# Fitting a nanobody to the toxin RelE

The surface this nanobody covers combines parts of helices, strands and connecting loops, with hydrophobic side chains lying close to acidic ones. It belongs to the addiction module toxin RelE from Actinomycetes, and the sequence shown may be one domain of that protein. Every structure and binding effect here is predicted by computation, with no experimental measurement behind it.

Target sequence: MVTRKLKPAKVLQLARKAAREHGASIEEDPARGKGSHRLFHVRDRETGDHLASFTLTGHQRELSWMVLRSIETQLASIFGEKWMEEK

Starting nanobody: QVQLQESGGGLVQAGDSLRLSCAASGRTSDIRSMGWFRQAPGKEREFVAGIRLINGGTHYADFVKGRFTISRDNVKNTVYLQMNSLKPEDTAVYYCAAQDLISLRLRVETPDYWGQGTQVTVSS

Predicted structure:
């Protein structure tokens, strides 16, 4: 479970690290982003199969606990339950 | 901390079908994909089929050519390999494997856990 507030850029950094550790990749979809929201796809690194999608705002402010928990939970089946925690 | 137990091997005739099972026990929540490998006498262990546990996506070696199907039962933590139209060249020890990688590219060096293997012998 995430233990501190994080900015969108840090969430993306942690997600890319977790993706590398689990044989996945993260690809931004600029065509489907809306306003300040950026859309990302998590894919099987070898086959390209789509596994999940998530959004992050483009701002630099810390995300709410509710948003952080949502993203953490959404990707937990791919990245493990605690992928947002720094080690 | 994960144990894999294969079953279902045996002696069959060419053209027959056989279903292998692999039951996973222990700390199975860390496993993201599972698959089957095989090793014939004097040959290197080779990938047969893999399945992603979160969504059931599958990948097969080219030599399978639609004859084998991998499937899962998440309630029983069991993965199956249905082998149809068996040929003598399918004779091998079949190993179940599991890994913490979501990718279906199961190479011999990537699995974290292996079963003991089950013999499949196909006579002409």
């Amino acid at each position: 479970m995430v233990t501190r507030k994080l900015k969108p850029a840090k969430v993306l950094q942690l997600a890319r690290k977790a993706a590398r550790e689990h044989g996945a990749s993260i690809e931004e979809d600029p065509a489907r982003g809306k306003g300040s929201h950026r859309l990302f796809h998590v894919r099987d690194r070898e086959t390209g199969d789509h596994l999940a999608s998530f959004t992050l705002t483009g701002h630099q402010r810390e995300l709410s606990w509710m948003v952080l928990r949502s993203i953490e939970t959404q990707l937990a089946s791919i990245f493990g339950e605690k992928w947002m925690e720094e080690k | 901390q994960v144990q894999l137990q294969e079953s279902g091997g045996g002696l069959v005739q060419a053209g027959d079908s056989l279903r292998l099972s692999c039951a996973a026990s222990g700390r199975t929540s860390d496993i993201r994909s599972m698959g089957w490998f095989r090793q014939a006498p004097g040959k290197e262990r080779e990938f047969v089929a893999g399945i992603r546990l979160i969504n059931g996506g599958t990948h097969y070696a080219d030599f399978v050519k639609g004859r084998f199907t991998i499937s899962r039962d998440n309630v029983k933590n069991t993965v199956y390999l249905q082998m149809n139209s068996l040929k003598p060249e399918d004779t091998a020890v079949y190993y179940c494997a599991a890994q913490d990688l979501i990718s279906l590219r199961l190479r011999v060096e990537t699995p974290d856990y292996w079963g003991q293997g089950t013999q499949v012998t196909v006579s002409s």

Residues are numbered sequentially along each chain, not by an antibody scheme. Every replacement is in one of the binder's three recognition loops, CDR1, CDR2 and CDR3. Each candidate is built from the incumbent, the best design so far, and compared with it.

## 1. D100G

The binder's Asp100, in CDR3, only grazes the target's His22. What happens when D100G removes its side chain?

The candidate is expected to be a weaker binder, so Asp100 stays. No reliable binding arrangement emerges. So faint a contact hardly explains this, but glycine allows extra backbone freedom and may loosen the loop.

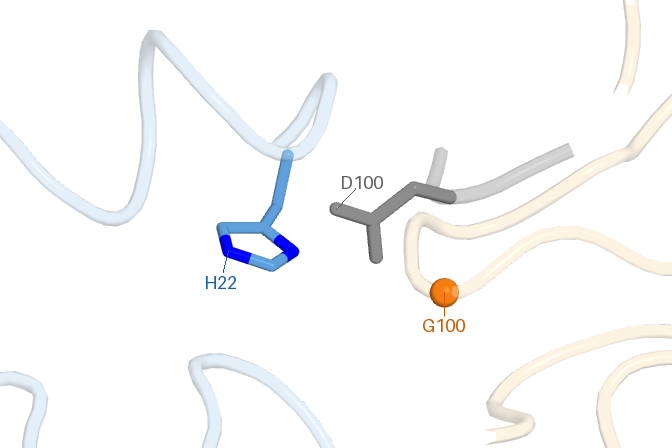
D100G near the target's His22, with the old side chain gray, the new one orange and target residues blue, as in all the close-ups. Here and below, any dashes link polar atoms that lie close in one sampled model; the description keeps to bonds found in a majority of the models.

## 2. R52S

In CDR2, Arg52 forms salt bridges with the target's Asp44 and Asp49 and rests against Asp44 and Leu51. How does a small, polar serine fare there?

A weaker binder is expected from R52S, and the incumbent stands. The complex cannot be modelled with confidence. Serine has neither arginine's reach nor its positive charge, which probably leaves the aspartates without a partner.

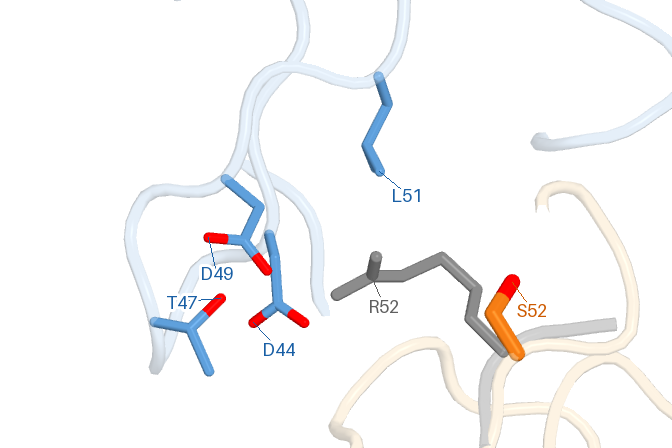
R52S laid onto the incumbent's pose, with the target's Asp44, Thr47, Asp49 and Leu51.

## 3. S103R

Ser103, in CDR3, lies against the target's Gly23 and hydrogen-bonds to Asp44. What does S103R do by bringing a positive charge near that aspartate?

It gives what is expected to be a weaker binder and is set aside. The nanobody's placement becomes uncertain. Despite the complementary charge, arginine may be too large for the space serine occupies.

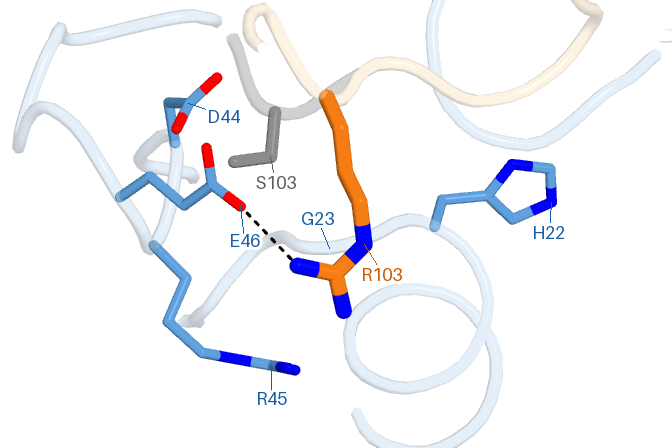
S103R with the target's His22, Gly23, Asp44, Arg45 and Glu46.

## 4. R52W

The binder's Arg52 pairs with the target's Asp44 and Asp49 and also touches Leu51. How does R52W, with its broad aromatic ring, compare?

This candidate is expected to bind more weakly, so arginine remains. It has no dependable modelled position on the target. Tryptophan supplies bulk but, like serine, cannot form salt bridges, which suggests that charge matters here.

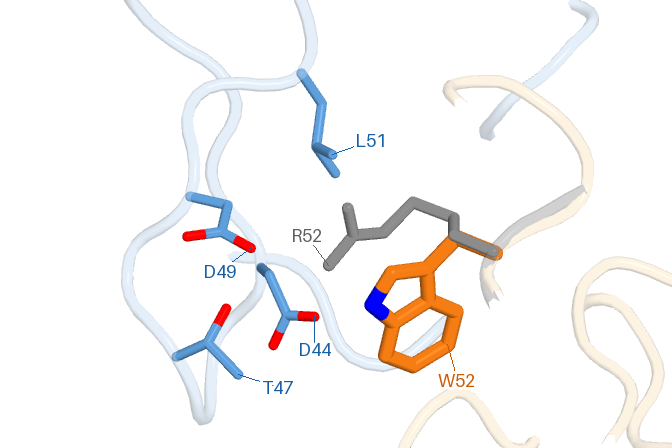
R52W laid onto the incumbent's pose, with the target's Asp44, Thr47, Asp49 and Leu51.

## 5. R52L and I54L

Two CDR2 residues now become leucine: Arg52, which meets the target's Asp44, Asp49 and Leu51, and Ile54, which leans on Ser77. What do the replacements do together?

The pair is expected to make a weaker binder, and neither is kept. No convincing complex is predicted. Losing the charge at 52 fits the earlier results, but the effect of I54L cannot be separated out.

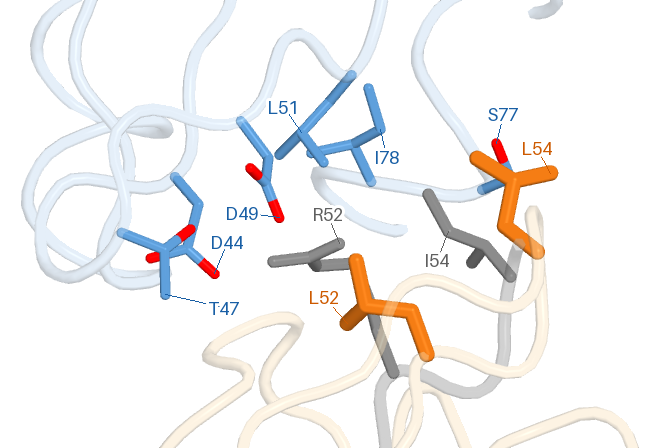
R52L and I54L with the target's Asp44, Thr47, Asp49, Leu51, Ser77 and Ile78.

## 6. I102T

Ile102, in CDR3, shares a backbone-to-backbone hydrogen bond with the target's His22, while its side chain nestles against Ala24, Leu51 and Ile78. How does threonine, similarly branched but polar, perform?

With I102T the nanobody is expected to be a weaker binder, so Ile102 stays. The docking is unresolved. A hydroxyl among hydrophobic neighbours would likely give up its bonds to water and get little in return.

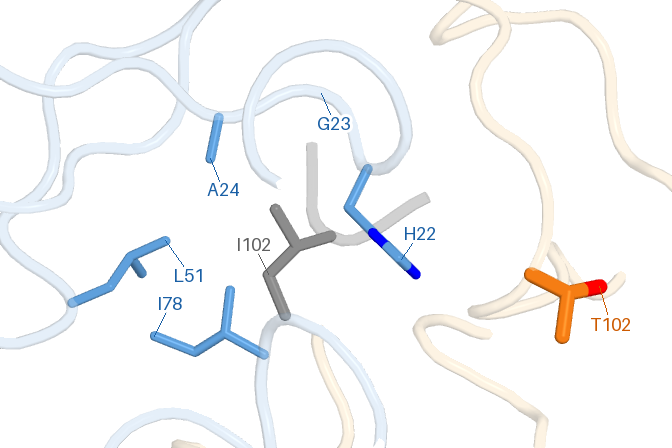
I102T laid onto the incumbent's pose, with the target's His22, Gly23, Ala24, Leu51 and Ile78.

## 7. D100S

The binder's Asp100 still makes only glancing contact with the target's His22. What follows when D100S puts serine there?

The candidate is expected to be a stronger binder and becomes the incumbent. The backbone of Ser100 hydrogen-bonds to His22, and the binder's Arg32 gains contact with the target's Ile78. Serine may let the loop settle by shedding the charge without becoming as flexible as glycine.

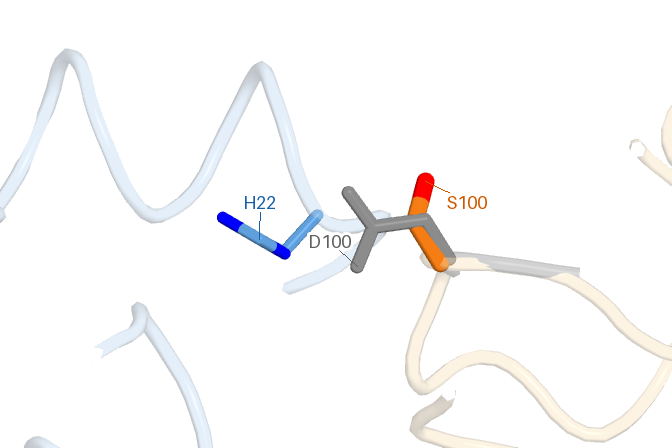
D100S beside the target's His22.

## 8. L104T

Leu104, in CDR3, hydrogen-bonds through its backbone to the target's Asp44. What is the effect of L104T, which makes the side chain smaller and polar?

A stronger binder is expected, and Thr104 is carried forward. The backbone bond persists. The binder's Ser103 gains contact with the target's Glu46, while its Ile54 loses a contact with Ile78. Threonine may suit these acidic surroundings better than leucine, though the contacts do not establish why.

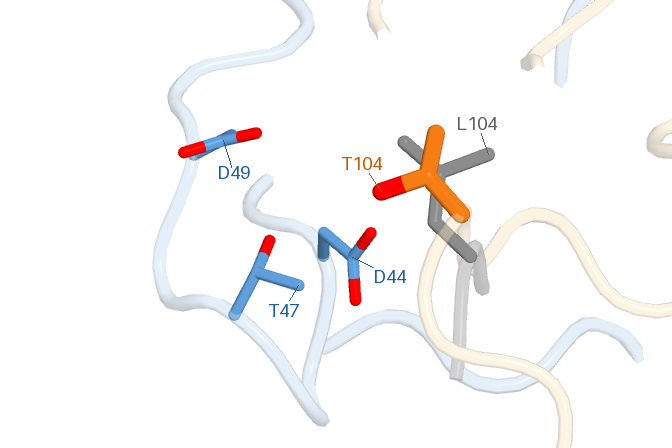
L104T with the target's Asp44, Thr47 and Asp49.

## 9. I102L

In this incumbent, Ile102 has its backbone bond to the target's His22 and sits against Leu51. How does its isomer leucine compare?

The I102L candidate is expected to be a far weaker binder and is dropped. It finds no trustworthy placement. Size and hydrophobicity are essentially unchanged, so shape is the likely cause: leucine branches one carbon farther from the backbone.

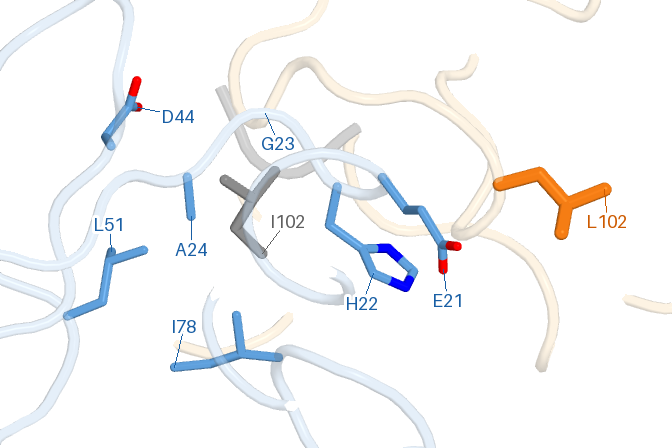
I102L laid onto the incumbent's pose, with the target's Glu21, His22, Gly23, Ala24, Asp44, Leu51 and Ile78.

## 10. I54F

Ile54, in CDR2, touches the target's helical Ser77. What happens when I54F puts an aromatic ring there?

The result is expected to be a stronger binder, and it takes over as incumbent. Phe54 reaches both Ser77 and Ile78, and the binder's Ile102 regains contact with Ile78. The larger ring probably covers this partly hydrophobic surface more fully.

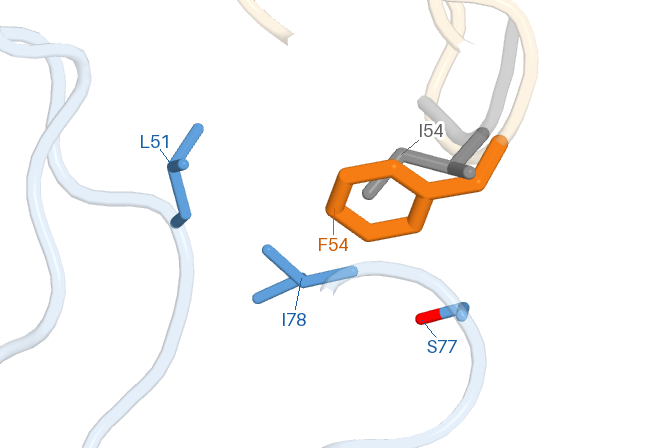
I54F with the target's Leu51, Ser77 and Ile78.

## 11. L101S

Leu101, in CDR3, rests against the target's His22. How does the design respond when L101S swaps it for serine?

The candidate is expected to be about as strong a binder as the incumbent, which keeps its place. Ser101 just brushes His22 and Gly23. Leucine's closer contact apparently contributes little overall.

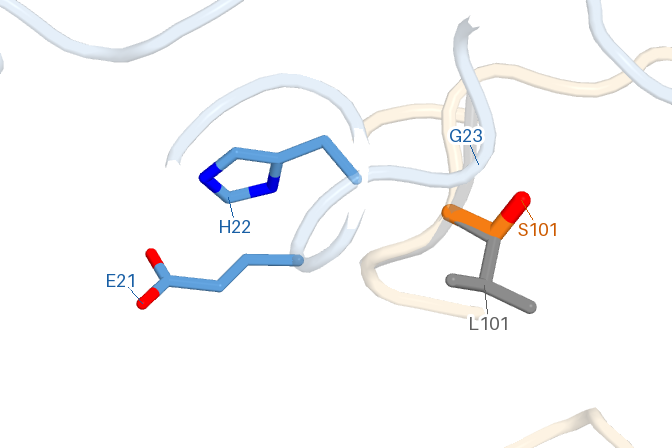
L101S with the target's Glu21, His22 and Gly23.

## 12. R32Y

Arg32, in CDR1, hydrogen-bonds to the backbone of the target's Ile78. How does tyrosine, with a hydroxyl on a rigid ring, fare in its place?

R32Y is expected to yield a much weaker binder, so Arg32 stays. The predicted complex is unreliable. Tyrosine may be unable to fit its hydroxyl where flexible arginine reaches, though no contacts are available to confirm this.

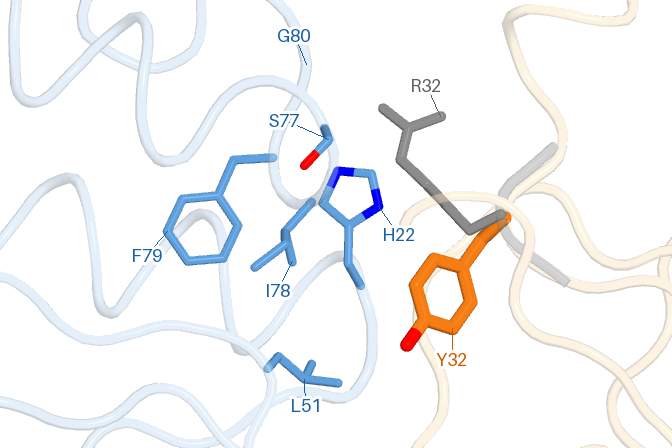
R32Y laid onto the incumbent's pose, with the target's His22, Leu51, Ser77, Ile78, Phe79 and Gly80.

## 13. L101S and I102V

The binder's Leu101 lies against the target's His22. Its neighbour Ile102 bonds to the His22 backbone and contacts Ala24, Leu51 and Ile78. What comes of shrinking them to serine and valine?

Together the replacements are expected to make a stronger binder, and both are carried forward. Ser101 skims His22 and Gly23. Val102 loses Ala24 but keeps the backbone bond, Leu51 and Ile78. Elsewhere, the binder's Arg32 gains contact with His22, and its Phe54 with Leu51.

Since L101S alone makes little difference, the gain probably comes from I102V or from the combination. Valine retains isoleucine's branching and hydrophobicity with one carbon fewer, perhaps letting the surrounding loops sit closer.

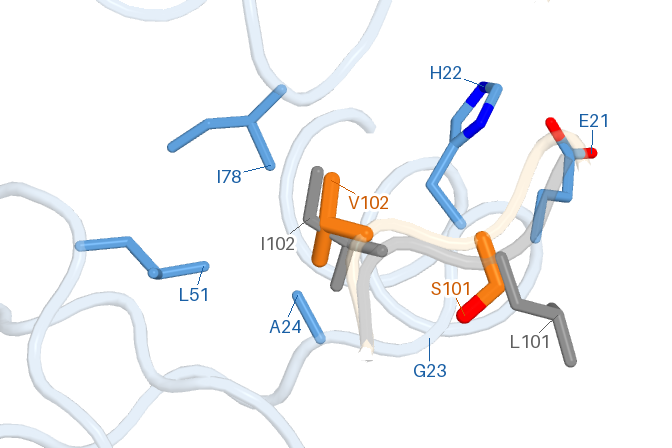
L101S and I102V with the target's Glu21, His22, Gly23, Ala24, Leu51 and Ile78.

## 14. R32Q

The binder's Arg32 now lies against the target's His22 and Ile78 and hydrogen-bonds to the Ile78 backbone. What does the shorter, neutral glutamine do there?

Weaker binding is expected with R32Q, and the incumbent holds. Gln32 makes only marginal contact with His22, Ser77 and Ile78. It seems to lose the hydrogen bond without offering enough surface in exchange.

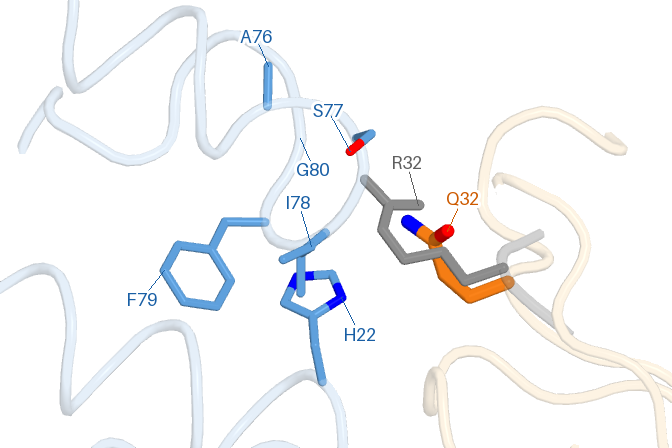
R32Q with the target's His22, Ala76, Ser77, Ile78, Phe79 and Gly80.

## 15. S101T

The binder's Ser101 lightly touches the target's His22 and Gly23. What difference does the extra methyl group of S101T make?

This candidate is expected to be a weaker binder, so serine remains. Thr101 presses more closely on His22 and Gly23. The binder's Arg32 gains a hydrogen bond to the target's Ser77 backbone but loses contact with His22. Because the larger leucine is tolerated in an earlier design, branching next to the backbone is a likelier cause than size.

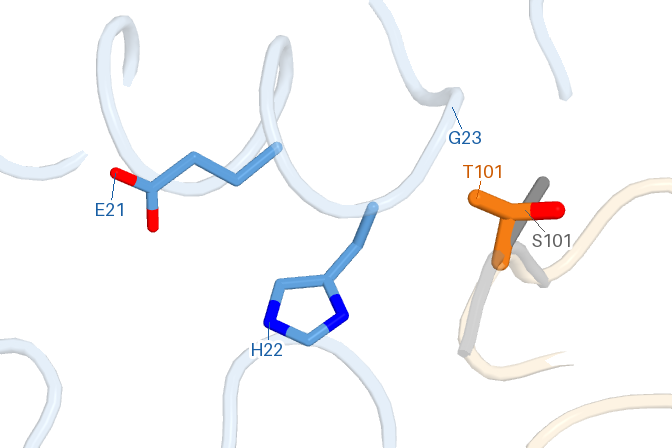
S101T with the target's Glu21, His22 and Gly23.

## 16. R32F

Arg32 still contacts the target's His22 and Ile78 and bonds to the Ile78 backbone. How does R32F, with a nonpolar ring, compare?

The expectation is a binder of roughly equal strength, and the incumbent is retained. Phe32 spreads over His22, Ser77, Ile78 and Gly80, while the binder's Phe54 and Val102 both lose the target's Leu51. Wider coverage may offset those losses and the missing hydrogen bond. Tyrosine's result could therefore reflect its hydroxyl, although it is tried in a different incumbent.

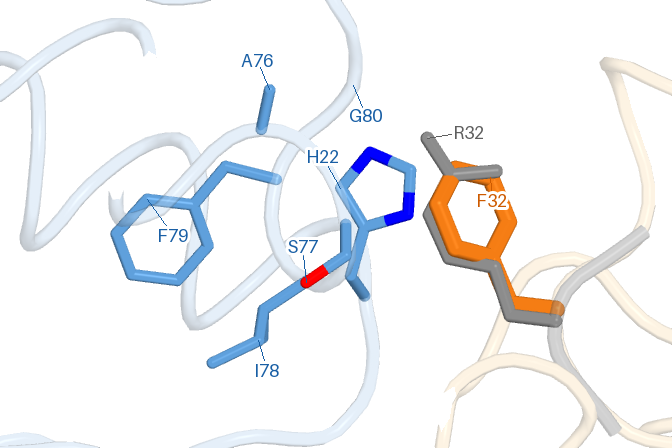
R32F with the target's His22, Ala76, Ser77, Ile78, Phe79 and Gly80.

## 17. V102Q

The binder's Val102 bonds backbone to backbone with the target's His22 and sits against Leu51 and Ile78. What happens with a longer, polar glutamine?

V102Q is expected to produce a far weaker binder and is not kept. No credible arrangement is found. Glutamine lacks both hydrophobic character and a branch next to the backbone, and the results with threonine and leucine suggest that each is needed.

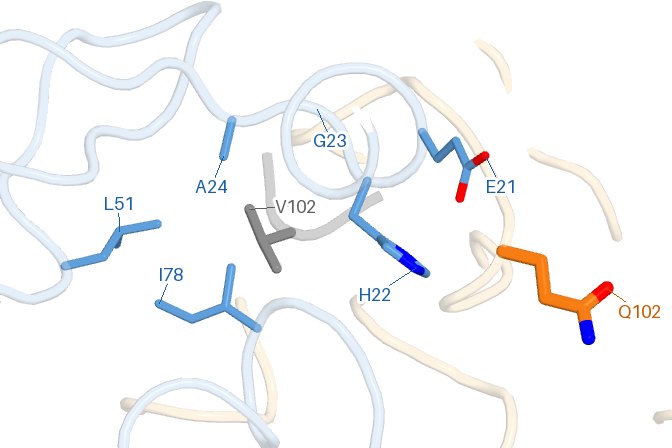
V102Q laid onto the incumbent's pose, with the target's Glu21, His22, Gly23, Ala24, Leu51 and Ile78.

## The resulting design

Candidate 13 is the best overall, carrying I54F, D100S, L101S, I102V and L104T. It is expected to be a much stronger binder than the starting nanobody, and its interface is modelled with confidence.

Final sequence: QVQLQESGGGLVQAGDSLRLSCAASGRTSDIRSMGWFRQAPGKEREFVAGIRLFNGGTHYADFVKGRFTISRDNVKNTVYLQMNSLKPEDTAVYYCAAQSSVSTRLRVETPDYWGQGTQVTVSS

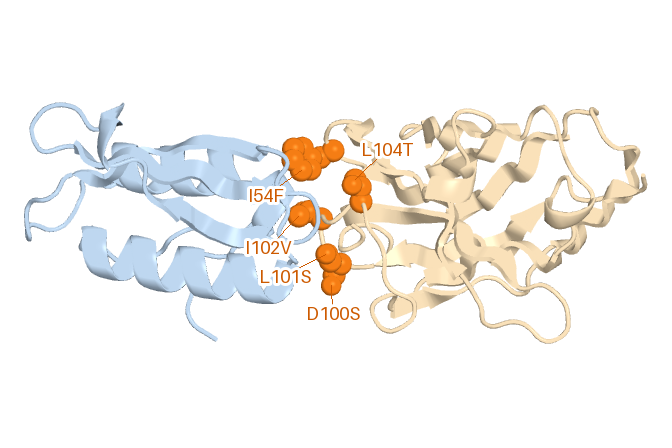
The whole final complex, with the target pale blue, the binder pale orange and side chains that differ from the start as orange spheres.

## What this target wants from a binder

At the target's hydrophobic Leu51 and Ile78, the predictions favor a compact, nonpolar side chain branched next to the backbone at binder position 102: valine or isoleucine, rather than leucine, threonine or glutamine. They also favor phenylalanine at 54, covering Leu51, Ser77 and Ile78.

Against the acidic residues, they favor keeping Arg52 for its salt bridge to the target's Asp44, since every candidate lacking it is predicted to bind more weakly. The binder's small Ser103 and the backbone of Thr104 also hydrogen-bond to Asp44, and arginine is best avoided at 103. The binder's Arg105 touches the target's Glu46 and its Arg107 forms a salt bridge with it, though neither position is varied here.

Around the target's His22, which hydrogen-bonds to the binder's backbone at 100 and 102, the predictions favor serine at 100 over aspartate or glycine. Position 101 tolerates serine or leucine, while threonine is disfavored. At 32 they favor arginine reaching the target's Ile78 backbone, or about equally a phenylalanine covering the nearby surface, and they disfavor glutamine and especially tyrosine.